# A helical minibinder against an archaeal ArsR regulator

The target was an ArsR family transcriptional regulator from a Candidatus Bathyarchaeota archaeon, possibly a single domain of it.

Target sequence: MIEEENLEIEEFLSSKTRIKILRVLYNLGELNIRRICQKIGSAHPIVKKNLGLMEEMGLVKCKQYGKVKLYSLNDNNPKVKALTNLFEAWQTK

Its site combined helical residues such as Leu28 and Arg35, strands bearing Lys63, Tyr65 and Leu70, and loops carrying Glu30 and Asp75. The binder, 72 residues long, met this surface with helices 2 and 3 and the loop between them.

Starting binder: SRTEELLEILLEVLDRAAKSGDYEYLTKRHLAGMINFTLEVIEYGGDVSLEEARKRLEEMVEEAKEEARRNQ

Folding the sequences together gives this model.
Amino acid sequence: MIEEENLEIEEFLSSKTRIKILRVLYNLGELNIRRICQKIGSAHPIVKKNLGLMEEMGLVKCKQYGKVKLYSLNDNNPKVKALTNLFEAWQTK
Amino acid sequence: SRTEELLEILLEVLDRAAKSGDYEYLTKRHLAGMINFTLEVIEYGGDVSLEEARKRLEEMVEEAKEEARRNQ
Repeated sequence: MIEEENLEIEEFLSSKTRIKILRVLYNLGELNIRRICQKIGSAHPIVKKNLGLMEEMGLVKCKQYGKVKLYSLNDNNPKVKALTNLFEAWQTK
Repeated sequence: SRTEELLEILLEVLDRAAKSGDYEYLTKRHLAGMINFTLEVIEYGGDVSLEEARKRLEEMVEEAKEEARRNQ
């Protein structure tokens, strides 16, 4: 079992699912896991695992209000800033 | 109705931000997040008080301000 410290950029970016989660949070701000699964067309266990990894890496944050649990990008993380700049550049404005 | 009250809270928070000059820190993503939070509370957050919802929306404005300062 490998300790989940920080993935190298190649390994991190190799997951299409992980990139789709980040893009949907970039575009929509805060979403619960059900909405994330719906938007990217991925199964709940896969999305949950990737959200847990990215939360551990400090890339996403999760807040709970009653039974409402919402994920968002951690905009204080320089890696998130770089990723959002990449997403913005990739999208034609 | 509760839906109308939550929507009014969202608009009040945004109006306050506009009047205080804080609106400039609210990017598309921040606004989408505030809207999505409100919709989730309307749809699934029956146990979230109006005061708790207002507090979160106000926090999101403050978070955007802090993000802008730190990421300069």

Nothing was measured in a laboratory: every structure and outcome was computed. Each round made replacements in the template, the best binder so far, and was compared with it.

## Around the target's Tyr65

The first replacement, Val41Tyr, came out behind in the prediction. Val41, on binder helix 2, had only grazed the target's Val68. The much larger tyrosine may have lacked room, but the variant could not be placed reliably on the target, so this was an inference.

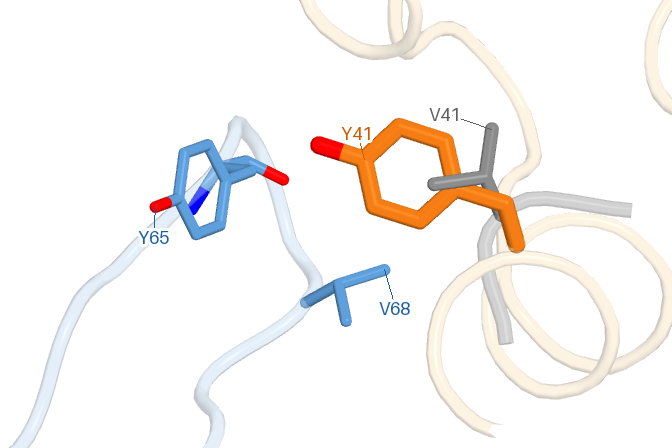
Val41Tyr near the target's Tyr65 and Val68, with the old side chain gray, the new one orange and target residues blue. Throughout, dashed lines are the polar contacts of just the one model drawn; only those that persist from model to model count as bonds in the text.

Phe37Tyr/Met60Arg reduced predicted binding. Phe37 of helix 2 had rested against the target's Tyr65 and Leu70, and Met60 of helix 3 against its Glu30. Both replacements added polarity, but the resulting arrangement was uncertain and neither could be singled out.

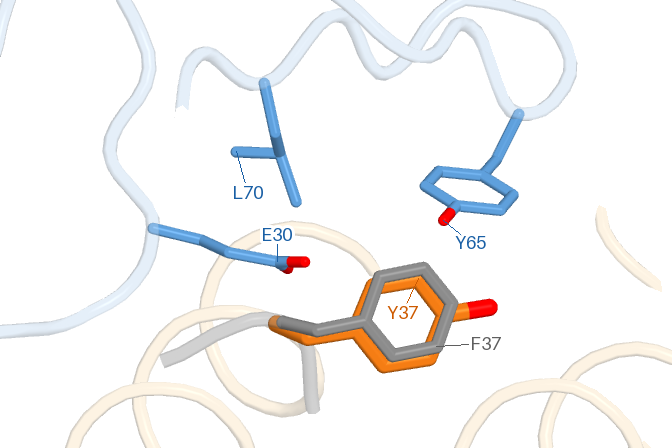
Phe37Tyr, shown with the target's Glu30, Tyr65 and Leu70.

With Glu52Ala, predicted binding was essentially unchanged. The glutamate on helix 3 had lain against the target's Tyr65, whereas alanine made no lasting contact. That interaction seemed dispensable, and the starting design remained the template.

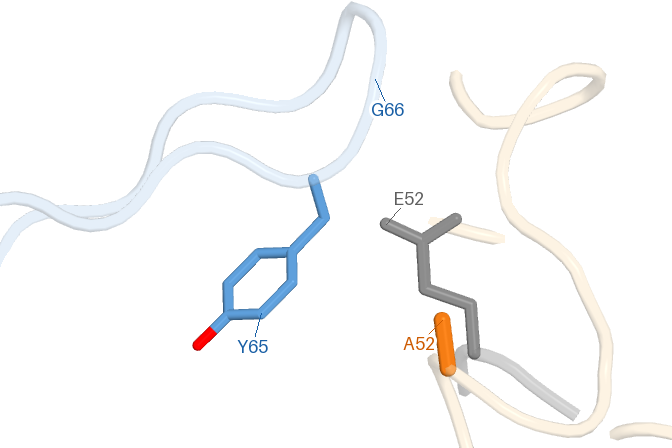
Glu52Ala beside the target's Tyr65 and Gly66.

## Along binder helices 2 and 3

Glu67Trp ranked higher and became the template. On helix 3, Glu67 had put a negative charge next to the target's negative Asp75. Tryptophan still touched Asp75 and spread across the target's Val80, Lys81 and Thr84, probably trading repulsion for broad nonpolar contact. The binder's His30 also gained a hydrogen bond to Asp75, and its Asn71 settled against Lys81.

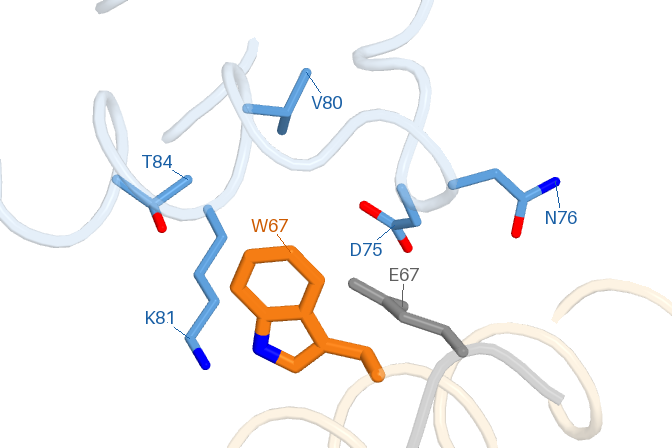
Glu67Trp with the target's Asp75, Asn76, Val80, Lys81 and Thr84.

Predicted affinity decreased with Asn36Ala. Asn36, on helix 2, had hydrogen-bonded to the backbone of the target's Leu28 and touched its Leu31. Alanine has no side-chain group for such a bond, a plausible reason for the decline, although no dependable complex emerged.

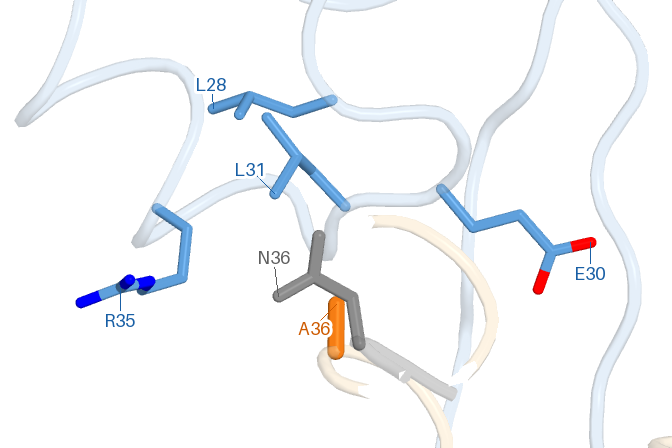
Asn36Ala near the target's Leu28, Glu30, Leu31 and Arg35.

The pair Glu52Met/Arg56Lys ranked lower. Both original helix 3 residues had leaned on the target's Tyr65. Arg56 had also hydrogen-bonded to it and formed a salt bridge with the target's Glu30, while lying close to its positive Lys61 and Lys63. Lysine retained that charge, but with the variant's placement unresolved, the contacts could not explain the result.

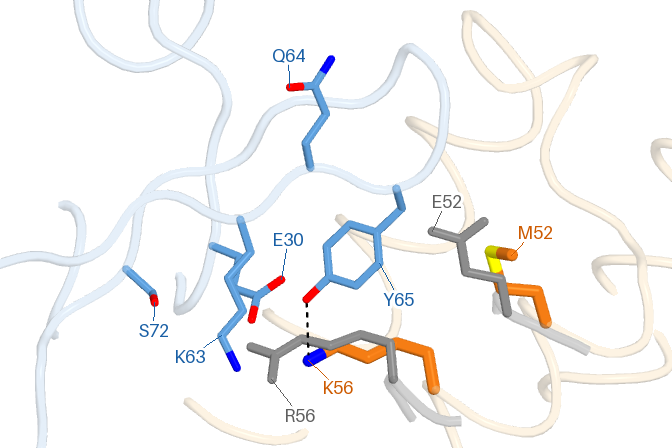
Glu52Met/Arg56Lys with the target's Glu30, Lys63, Gln64, Tyr65 and Ser72.

Asn36Glu came out far behind in the prediction, again without a trustworthy structure. An asparagine amide can donate a hydrogen bond to a backbone carbonyl, whereas the longer, charged glutamate can only accept. Together with the alanine variant, this suggested that the bond to the target's Leu28 called for a donor of the right length.

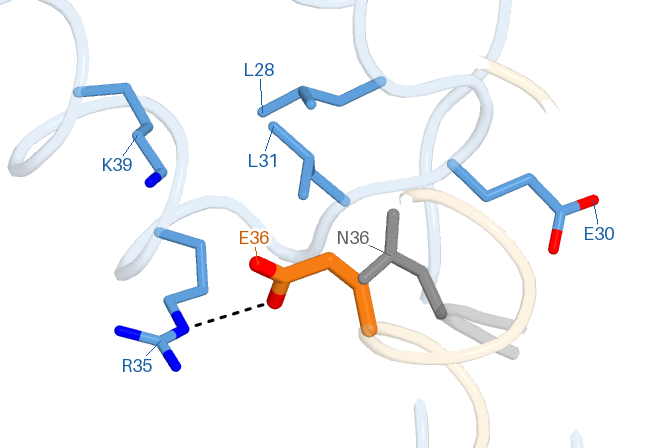
Asn36Glu among the target's Leu28, Glu30, Leu31, Arg35 and Lys39.

Arg56Ala improved predicted binding and was carried forward. Alanine still touched the target's Tyr65 but gave up the hydrogen bond and the Glu30 salt bridge. The binder's Met60 also loosened from Glu30, and its Glu63 came near that like charge. Removing a bulky cation from beside the target's Lys61 and Lys63 apparently outweighed these costs.

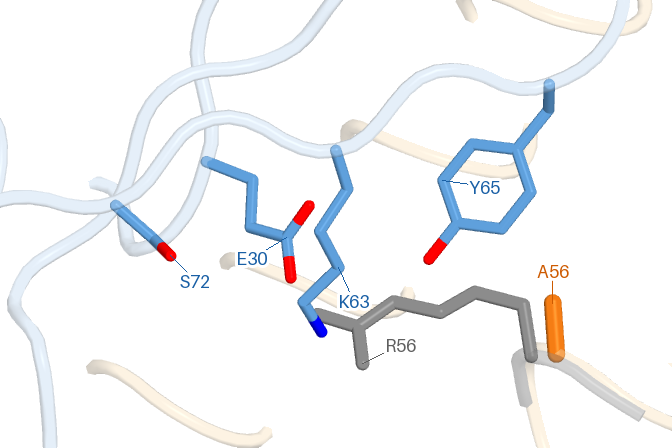
Arg56Ala with the target's Glu30, Lys63, Tyr65 and Ser72.

Glu40Asp sharply decreased predicted affinity. Glu40, on helix 2, had hydrogen-bonded to the target's Asn32 and lain against its Leu70. Aspartate kept the bond, paired with the target's Arg35 and touched its Val68, but no longer reached Leu70. Farther away, the binder's His30 lost its bond to Asp75 and its Glu63 lost a bridge to Lys61. The shorter side chain may have shifted the binder despite the local gains.

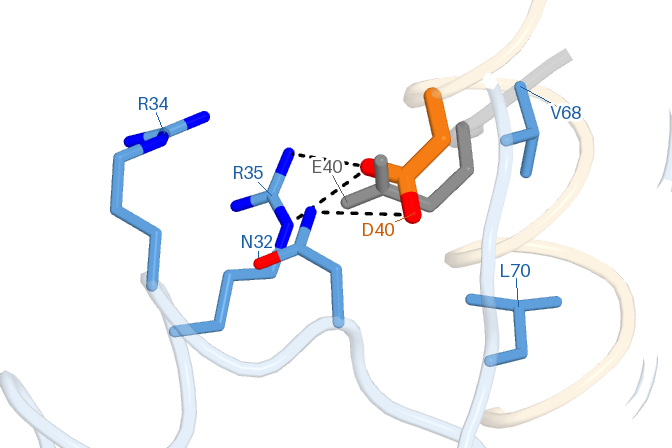
Glu40Asp with the target's Asn32, Arg34, Arg35, Val68 and Leu70.

The next round, Met60Lys, came out ahead in the prediction and supplied the new template. Methionine had by then only brushed the target's Glu30, Lys63 and Tyr65. Lysine lay along Glu30, formed a salt bridge with it and hydrogen-bonded to Tyr65. It thus restored the polar contacts once made by Arg56, presumably from a more suitable position.

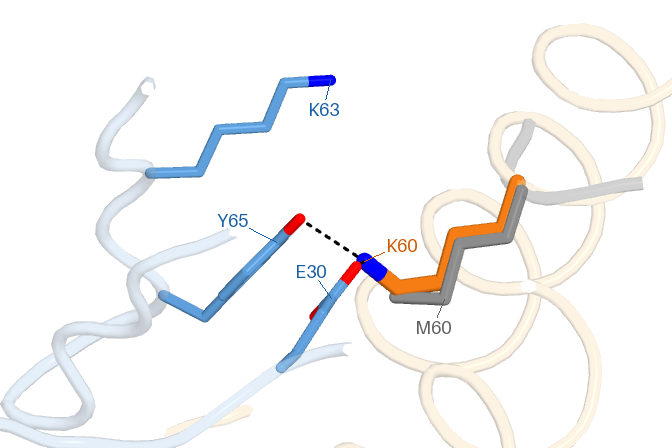
Met60Lys with the target's Glu30, Lys63 and Tyr65.

## The connecting loop and helix 2

Asp47Phe ranked far lower. In the binder's loop, Asp47 had nestled against the target's Gly66 and Lys67 and hydrogen-bonded to the Lys67 backbone. Phenylalanine kept only a packing contact with Lys67. This turn in the target seemed to suit a small polar partner better than an aromatic ring.

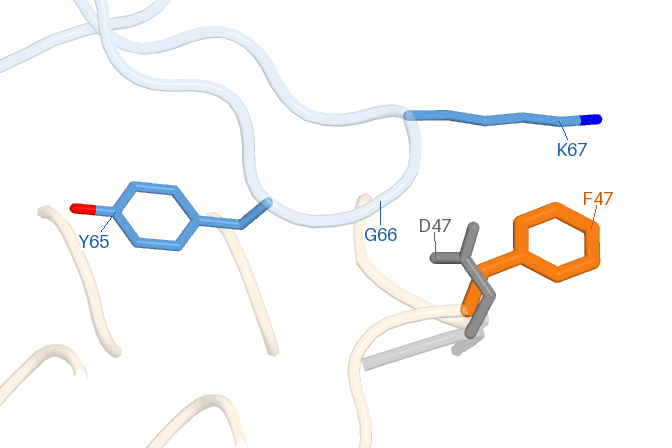
Asp47Phe beside the target's Tyr65, Gly66 and Lys67.

Predicted affinity increased with Leu11Val/Ala32Met, and both replacements entered the template. Position 11, on helix 1, made no persistent target contact before or after. On helix 2, Met32 met the target's Leu28 as alanine had, but with more nonpolar surface to offer. The binder's Asn71 also gained a backbone hydrogen bond with the target's Lys81. Better packing on Leu28 was plausible, though neither replacement was tried alone.

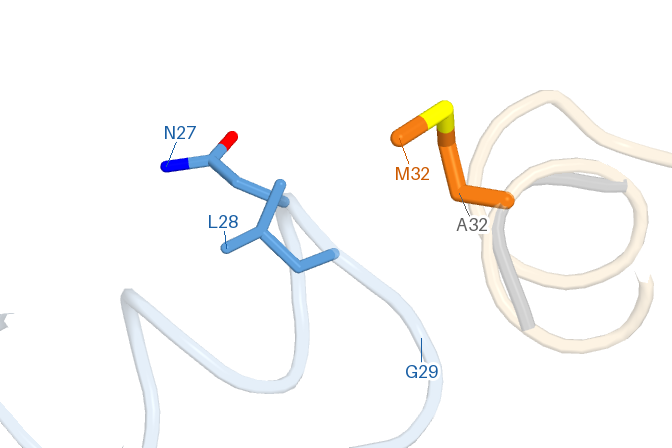
Ala32Met near the target's Asn27, Leu28 and Gly29.

Arg29Gln greatly reduced predicted binding. Arg29, on helix 2, had lain against the target's Tyr26 and Leu73 while forming a salt bridge with its Asp75. Neutral glutamine retained only Tyr26. The binder's His30 lost its bond to Asp75, and its Glu59 and Glu63 lost bridges to Lys63 and Lys61, respectively, suggesting that the arginine steadied a wider region.

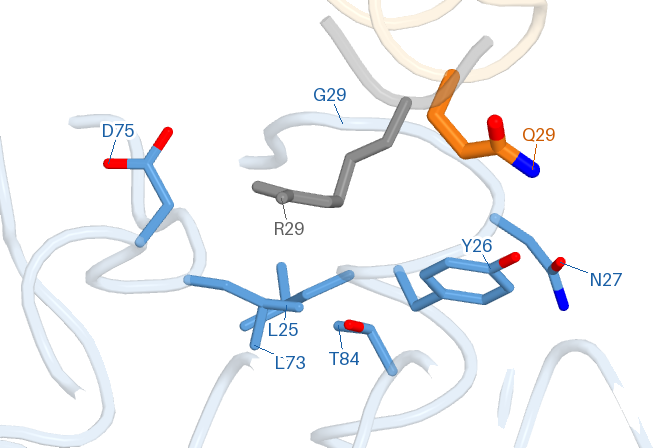
Arg29Gln with target residues including Tyr26, Leu73 and Asp75.

Arg29Gln/Arg70Leu also fell far behind in the prediction. Gln29 again touched only the target's Tyr26. On helix 3, Arg70 had hydrogen-bonded to the target's Asn76, which leucine scarcely reached, and the binder's Trp67 slipped off Val80. Because Arg29Gln alone had caused a large drop, the effect of Leu70 in the binder remained unclear.

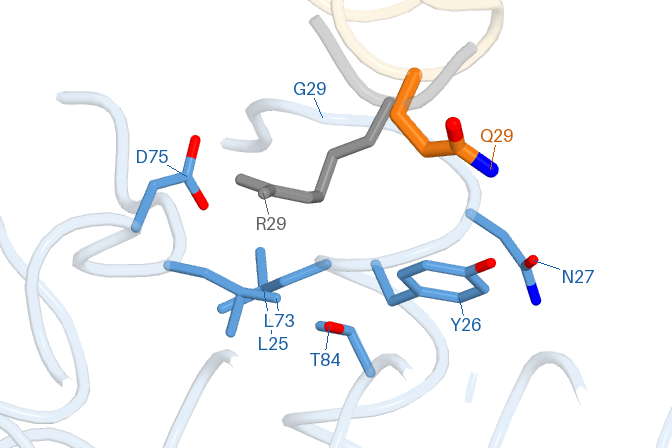
Arg29Gln from the paired replacement, with target residues including Tyr26, Leu73 and Asp75.

With Arg29Lys, predicted affinity decreased steeply. Lysine preserved the salt bridge to the target's Asp75 but lost its hold on Tyr26 and Leu73, while the binder's His30 bond to Asp75 and Trp67 contact with Val80 disappeared. Charge alone was apparently insufficient: arginine's reach and flat guanidinium group probably allowed it to pack and pair at once.

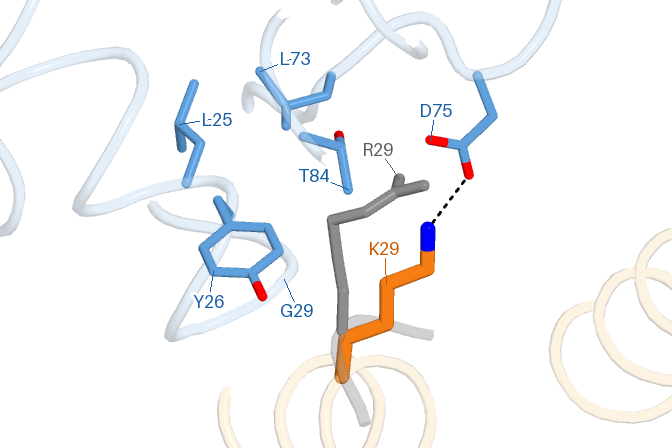
Arg29Lys with target residues including Tyr26, Leu73 and Asp75.

Glu40Leu ranked about level with the template and was not retained. Leucine gave up the hydrogen bond to the target's Asn32 and the salt bridge that Glu40 by then made with its Arg35, but packed against the target's Leu31 and Leu70. Glutamate and leucine both reached Leu70, unlike aspartate, so that packing may have mattered more than charge.

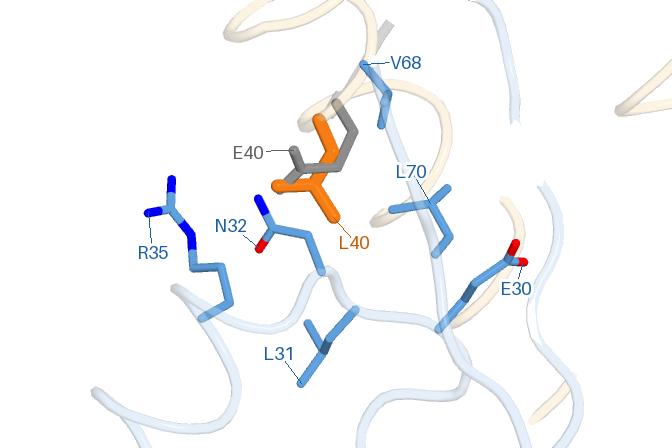
Glu40Leu with the target's Glu30, Leu31, Asn32, Arg35, Val68 and Leu70.

## The interface as a whole

The best design carried Leu11Val/Ala32Met/Arg56Ala/Met60Lys/Glu67Trp. It ranked far higher than the start, and its interface was predicted with confidence.

Final binder: SRTEELLEILVEVLDRAAKSGDYEYLTKRHLMGMINFTLEVIEYGGDVSLEEARKALEEKVEEAKEWARRNQ

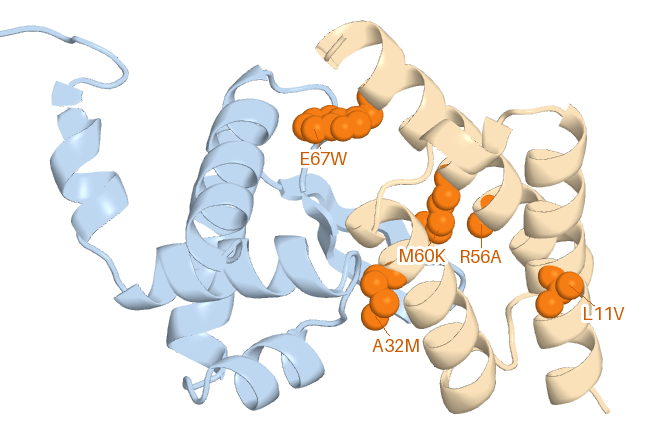
The whole final complex, with the target pale blue, the binder pale orange and side chains that differ from the start as orange spheres.

On binder helix 2, the predictions favored arginine at 29 to span the target's Tyr26, Leu73 and Asp75, asparagine at 36 to bond with the Leu28 backbone, and glutamate or leucine at 40 to reach Leu70. Phe37 stayed against the target's Tyr65 and Leu70, and Met32 against Leu28, though neither was tested in isolation. In the loop, they favored aspartate at 47 for the target's Lys67 backbone. On helix 3, they favored a small neutral residue at 56, lysine at 60 facing the target's Glu30 and Tyr65, and tryptophan at 67 covering its Val80 and Lys81.

They disfavored aromatic bulk at binder positions 41 and 47, glutamine or lysine at 29, alanine or glutamate at 36, and the short aspartate at 40. Like charges facing the target's Asp75 from position 67, or its Lys61 and Lys63 from position 56, also appeared best avoided, even at the price of a salt bridge.